The target is a DUF1841 family protein from Planctomycetota.

Target sequence: MTKKRRHNEKLSEDDALQLVLKSHPEWRRQWERGTLPDEMLGEDGEPMSPHMHLQIHVVVERQLADDEPKGVVAVARELEQLGVSKHEVRHAIGRAVANQLWKLMHELREFDVDEYMAELREIVKSYQ

Starting nanobody, numbered sequentially along its chain: EVQLVESGGGLVQAGGSLRLSCVASGISPLSLVLAWYRQPPGNERDWVATIVDGKANYADSVKGRFTVSRDNAKNTLYLQMNSLEPEDTATYYCWDFFRRIWGQGTLVTVSS

Backbone model:
């Protein structure tokens, strides 16, 4: 009955990782044993890093838990109202995170929050 | 809370070498995306090198002279700087991309 509200409590990276591993059961056992490979084939047949995938998901979980950057929860809510599953919402946001990494690698730019939020708004528009 | 602390800076003559270290503290492992930046006196911060899951990329001005590496067991990022020139004089910062945090910086001064 007297459950305390924890408005300001941030989701720890470890707690976020546990949530992500629950949604990636194929990798959970490998991660726990220390046998998760450095590279594997993705669903599109291209090489991918499962460790990078997990870290991007951890970032997304923390953003959604903390609404940081501010407005990311609103993006997720809008996508869900448009019929996008929670799983697909996380992957859509994760693609925007990955795009910021691409810009660091190829355009020598650090993470640009305003540009990132603008990209998230374009994702919402693409489902409308 | 994760903190980044750089060390290894100092005064070196042109043509010399230095190895910088960036130590990550806290309970979380190093981010898979780390970078070195530098800020010359009176100028903006410039990108030097990035390491993404073991693969490194370098600014053209340092390519072939600088090598970035990481030791995950020690939560440490390294920058090996060879063939230093006066234009390499700057405060060097390490940076964690996903956490969006900077270290405090270490000063490198290259004299003629």
């Amino acid at each position: 009955m007297t459950k305390k509200r924890r408005h300001n409590e941030k989701l720890s990276e470890d707690d976020a990782l546990q949530l992500v591993l629950k949604s990636h059961p194929e990798w959970r056992r490998q991660w726990e044993r220390g046998t998760l490979p450095d590279e594997m084939l993705g669903e599109d047949g291209e090489p991918m890093s499962p460790h990078m995938h997990l870290q991007i998901h951890v970032v997304v979980e923390r953003q959604l838990a903390d609404d940081e950057p501010k407005g990311v929860v609103a993006v997720a809510r809008e996508l869900e109202q448009l019929g996008v599953s929670k799983h697909e919402v996380r992957h859509a946001i994760g693609r925007a995170v990955a795009n910021q990494l691409w810009k660091l690698m190829h355009e020598l730019r650090e993470f640009d929050v305003d540009e990132y939020m603008a990209e998230l708004r374009e994702i919402v528009k693409s489902y409308q | 809370e994760v903190q980044l602390v750089e060390s290894g800076g100092g005064l070196v003559q042109a043509g010399g070498s230095l190895r910088l270290s960036c130590v990550a503290s806290g309970i979380s492992p190093l981010s898979l995306v780390l970078a070195w930046y530098r800020q010359p006196p009176g100028n903006e911060r410039d990108w030097v090198a990035t390491i993404v899951d073991g693969k490194a990329n370098y600014a053209d001005s340092v390519k072939g002279r600088f090598t970035v590496s990481r030791d995950n067991a020690k939560n440490t990022l390294y920058l090996q700087m060879n063939s230093l020139e006066p234009e390499d004089t700057a405060t060097y910062y390490c940076w964690d991309f996903f956490r969006r945090i900077w270290g405090q910086g270490t000063l490198v001064t290259v004299s003629s």

Every structure and outcome here is a computed prediction, not a laboratory measurement.

Against the starting design, V52M likely ties on binding. The binder's V52, in CDR2, rests against the target's M105, and methionine reaches further, to the target's M52 and L101 as well. The extra contact brings no evident gain, so valine stays.

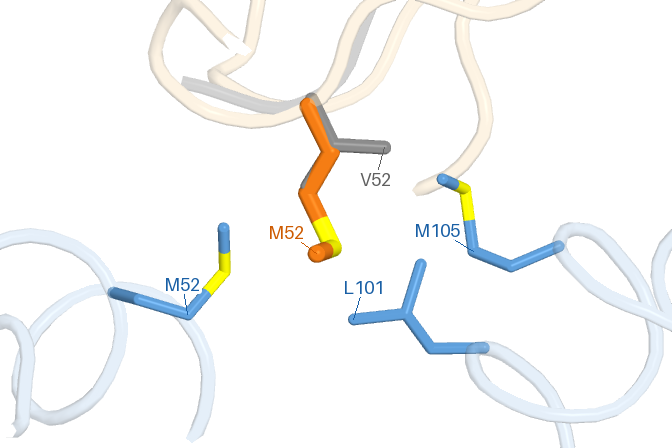
V52M beside the target's M52, L101 and M105, with the old side chain gray, the new one orange and target residues blue. In every panel, a dashed line is a polar contact in that particular model; the description keeps to bonds found in a majority of the models.

Introduce F97L+F98M and what you get is a large decline in predicted binding. In CDR3, F97 lies against the target's Q100, L101, L104 and F111, and F98 against its M52, Q55, I56, V59 and V97. The replacements yield no reliable pose. Both are still hydrophobic, which suggests that size and shape matter on this largely nonpolar surface.

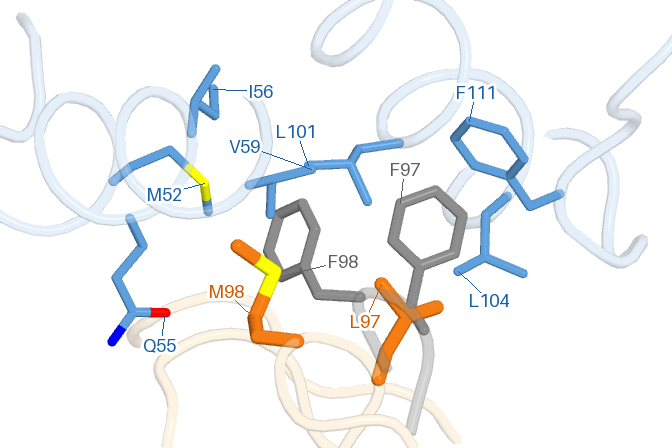
F97L+F98M near the target's M52, I56, V59, L101, L104 and F111.

With L30F applied, binding to the target is presumably enhanced. L30, in CDR1, has no lasting contact, whereas phenylalanine meets the target's W31, L54 and Q55 and forms a backbone hydrogen bond to that Q55. The ring plausibly covers nonpolar surface that leucine leaves unused. This becomes the working design.

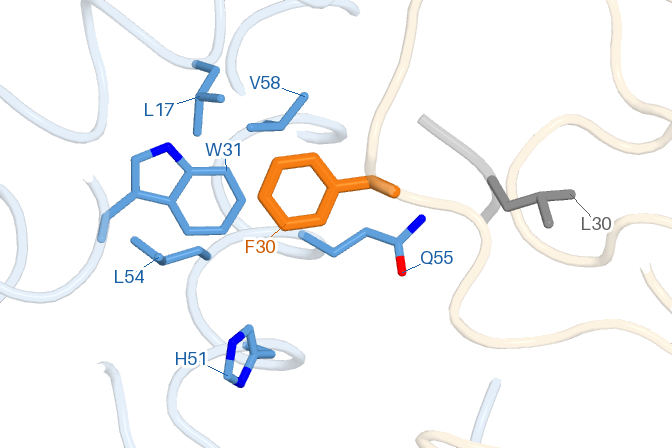
L30F near the target's W31, L54 and Q55, with the old binder overlaid on the new pose.

Against the working design, F30M+F97M likely loses on binding, and heavily. Flexible methionines replace the ring beside the target's W31 and the ring beside its L101, L104 and F111, and the binder can no longer be placed with confidence. Either swap could be responsible.

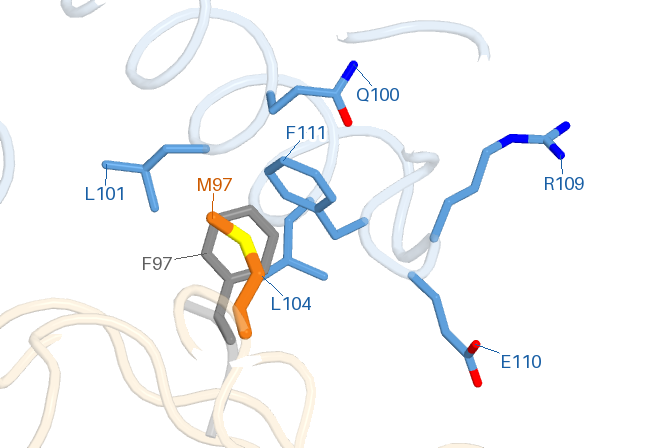
F97M near the target's Q100, L101, L104 and F111.

Introduce S31D+F98S and predicted binding falls steeply. S31 only grazes the target's Q55, while F98 covers the patch around its I56 and V59. Again no trustworthy pose emerges. Serine is probably too small and polar for that patch, though the new charge in CDR1 may also hurt.

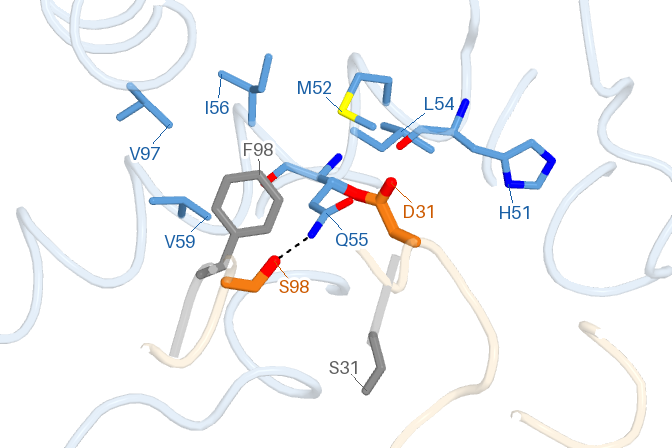
S31D+F98S near the target's M52, Q55, I56 and V59.

With P29Y+F30I applied, binding is presumably enhanced. P29 merely brushes the target's L17 and W31, but tyrosine settles against its E13, Q55 and V58. I30 gives up phenylalanine's packing while keeping the backbone hydrogen bond to the target's Q55. Elsewhere, the binder's S28 gains a backbone hydrogen bond to the target's E13, its T50 meets the target's L104, and its D53 loses a hydrogen bond to the target's S49. CDR1 seems to find a better seat, and both swaps enter the working design.

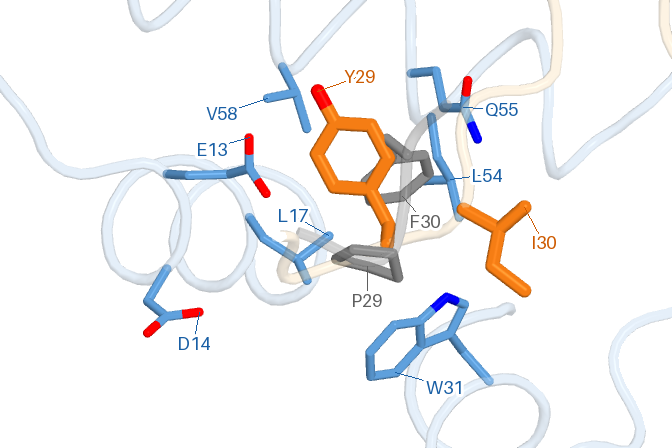
P29Y+F30I near the target's E13, L17, W31, Q55 and V58.

Against the working design, S28W+S31Q likely loses on binding. S28 hydrogen-bonds to the target's E13 and D14, whereas neither new residue holds a steady contact. The binder's Y29 shifts from the target's E13 and V58 toward its L17 and W31, and I30 loses its backbone bond. The added bulk may unseat the loop.

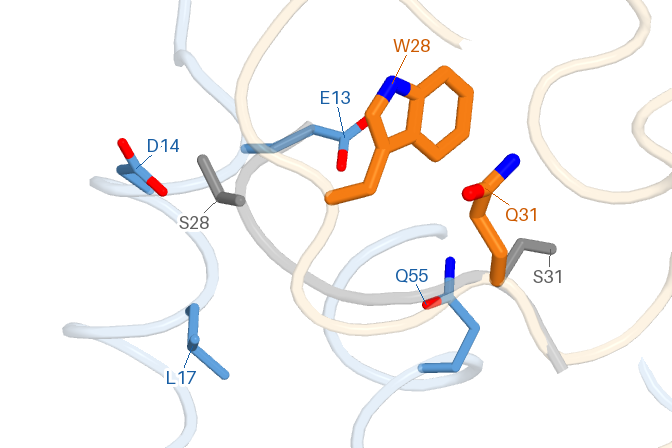
S28W+S31Q near the target's E13, D14, L17 and Q55.

Introduce V33A+A56I and what you get is an improvement in predicted binding. V33, in CDR1, touches the target's M52 and L101, while alanine hardly reaches that L101. The binder's position 56, in CDR2, has no stable contact before or after. Its D53 now leans on the target's M52, and F98 leaves the target's V97. These contacts do not explain the gain, but the pair is carried forward.

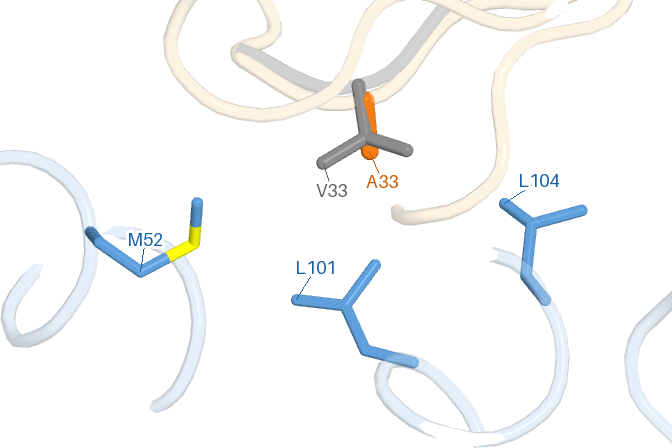
V33A near the target's M52, L101 and L104.

With F98Y applied, binding is presumably reduced. Either ring contacts the target's M52, Q55, I56 and V59, so the only evident difference is tyrosine's hydroxyl. Burying a polar group costs it its bonds to water, which may be the penalty here.

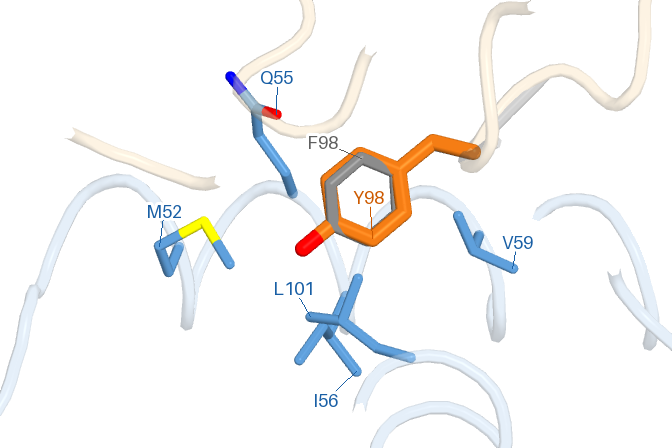
F98Y near the target's M52, Q55, I56 and V59.

Against the working design, D53Q likely ties on binding. Glutamine keeps this CDR2 position against the target's M52 and adds a hydrogen bond to its S49. Such a bond may simply replace one to water, and aspartate is retained.

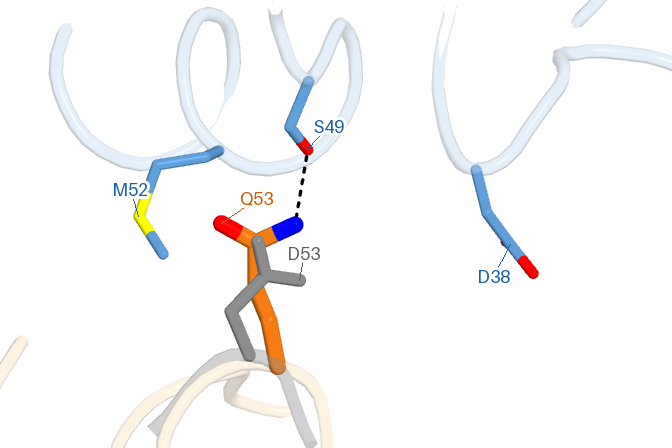
D53Q near the target's S49 and M52.

Introduce F97Y+F98V and you get a sharp drop in expected binding. Of the former CDR3 contacts, Y97 keeps just the target's L104, and V98 scarcely reaches its V59. The binder's S28 and Y29 also part from the target's E13. Poor filling of the hydrophobic surface is a likely cause, with effects extending to CDR1.

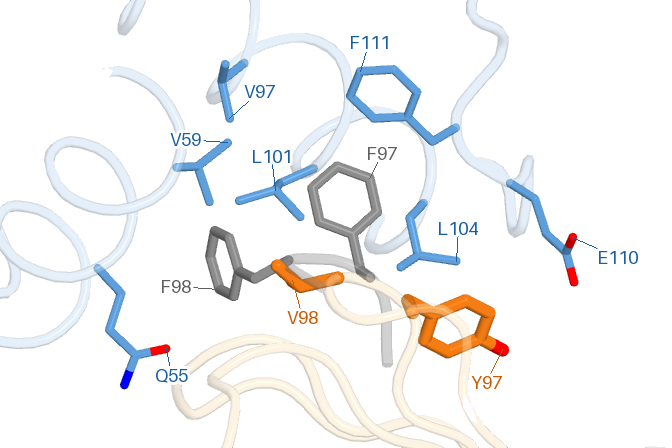
F97Y+F98V near the target's V59, L101, L104 and F111.

With S31N+R100K applied, binding is presumably much reduced. Asparagine, like serine, only skims the target's Q55. In CDR3, lysine stays against the target's F111 but, despite its positive charge, loses arginine's salt bridge to the target's E68. That loss is easy to see, yet it cannot be separated from any effect of N31.

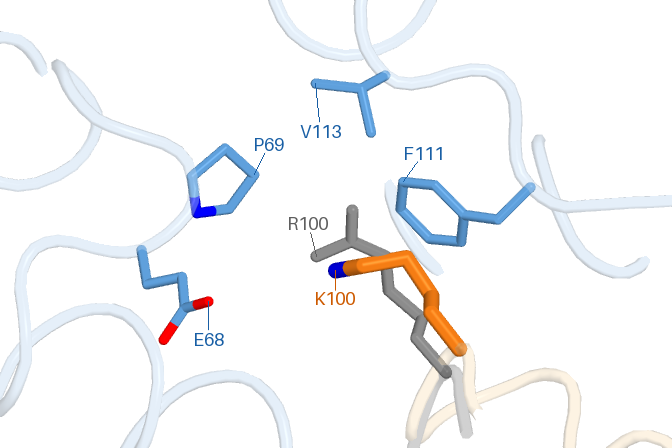
R100K near the target's E68 and F111.

Against the working design, N57G+F98I likely loses on binding by a wide margin. Glycine removes a faint CDR2 contact with the target's M105. I98 keeps the target's Q55 but leaves its M52, I56 and V59, and S28 loses its backbone bond to the target's E13. Isoleucine branches close to the backbone and may fit poorly, while glycine may loosen CDR2.

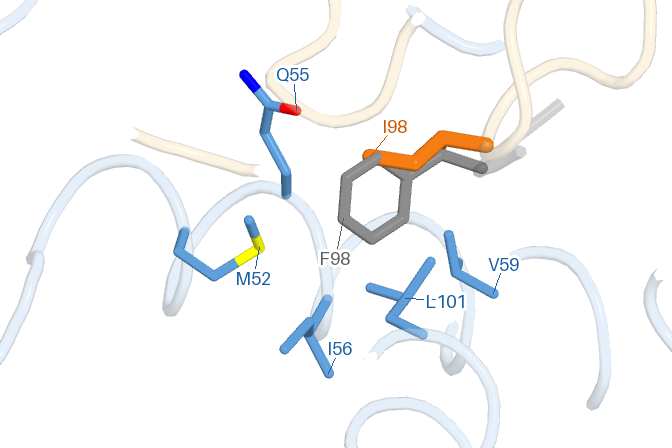
F98I near the target's M52, Q55, I56 and V59.

Introduce Y29V+F97L and the result is a large decline in modelled binding. V29 trades tyrosine's contact with the target's V58 for its L17, and meets its E13 through a backbone hydrogen bond. L97 retains the target's L101, L104 and F111 but not its Q100. Much of the contact survives, so the smaller side chains may simply fill these sites less snugly.

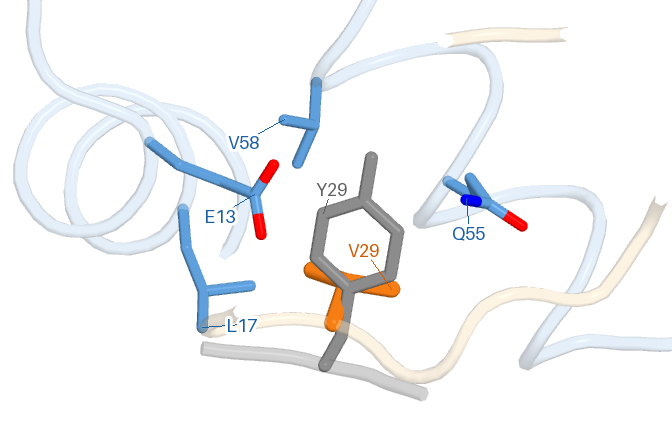
Y29V near the target's E13, L17, Q55 and V58.

With S28F applied, binding is presumably reduced. Phenylalanine preserves serine's packing and backbone bond with the target's E13 and also touches its D14. Like the earlier tryptophan, it is probably a poor match for these acidic neighbors.

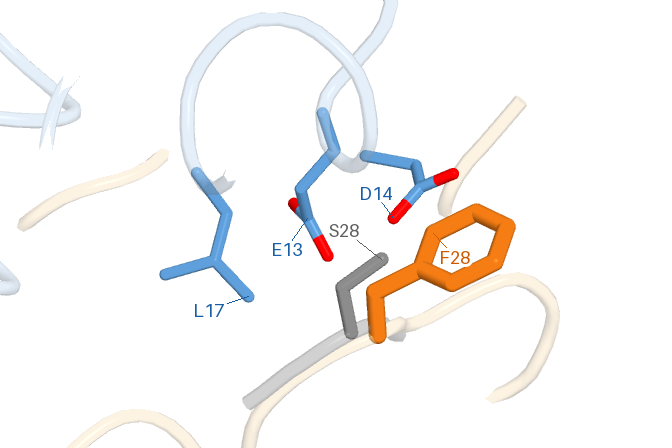
S28F near the target's E13, D14 and L17.

Against the working design, L32N+K55Y likely loses on binding. L32, in CDR1, lies against the target's H51, M52 and Q55. Asparagine adds a hydrogen bond to that Q55 but leaves H51, and the CDR2 tyrosine loses lysine's light touch on the target's M105. The new bond may not repay the loss of leucine's nonpolar surface, though neither swap is tested alone.

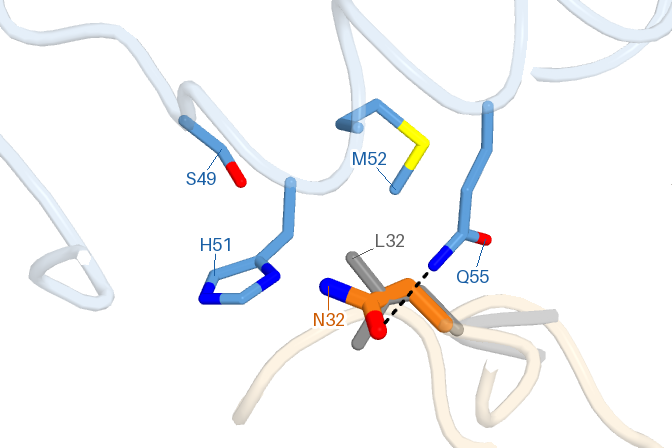
L32N near the target's H51, M52 and Q55.

Introduce F98L+R100Q and what you get is no real shift in predicted binding. Leucine keeps the target's Q55 and V59 but not its M52 or I56. Glutamine keeps the target's F111 without the salt bridge to its E68. Meanwhile the binder's Y37 meets the target's E110, and D53 exchanges its contact with the target's M52 for a hydrogen bond to S49. The tie suggests that neither the ring at 98 nor that salt bridge is indispensable, which casts doubt on blaming R100K for the earlier drop. The working design stands.

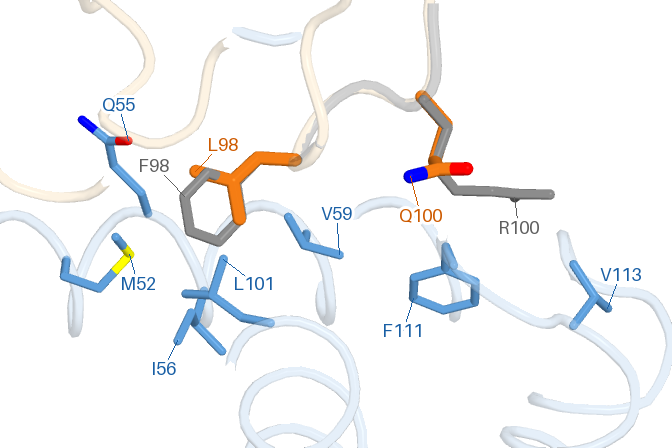
F98L+R100Q near the target's Q55, V59 and F111.

The best design overall carries P29Y+L30I+V33A+A56I. Its modelled interface is confident, and it is predicted to bind far better than the start.

Final sequence: EVQLVESGGGLVQAGGSLRLSCVASGISYISLALAWYRQPPGNERDWVATIVDGKINYADSVKGRFTVSRDNAKNTLYLQMNSLEPEDTATYYCWDFFRRIWGQGTLVTVSS

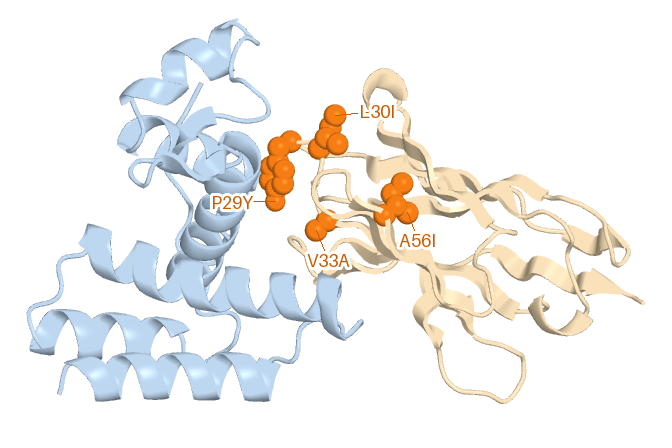
The final complex, with the target pale blue, the binder pale orange and side chains that differ from the start as orange spheres.

The predictions favor a binder that covers this target's hydrophobic helix faces with well-fitted nonpolar side chains. The binder's F97 suits the target's L101, L104 and F111, and every design replacing it fares far worse, though always with a second swap. The binder's F98 suits the target's M52, I56 and V59. Leucine is tolerated there alongside R100Q, tyrosine is disfavored, and designs with methionine, serine, valine or isoleucine all lose in combination with other swaps. The binder's W47, T50, V52 and W95 extend the coverage across the target's L104, M105 and L108.

In CDR1, the predictions favor Y29 against the target's E13 and V58, a nonpolar L32, and backbone hydrogen bonds from I30 and L32 to the target's Q55. They favor the small, polar S28 over an aromatic beside the target's acidic E13 and D14. S31 is safest left alone, since every design changing it loses, although its role is never isolated. Salt bridges from the binder's E1, R99 and R100 to the target's R62, E13 and E68, respectively, complete the interface. Extra contacts alone, as at binder positions 52 and 53, bring no predicted gain.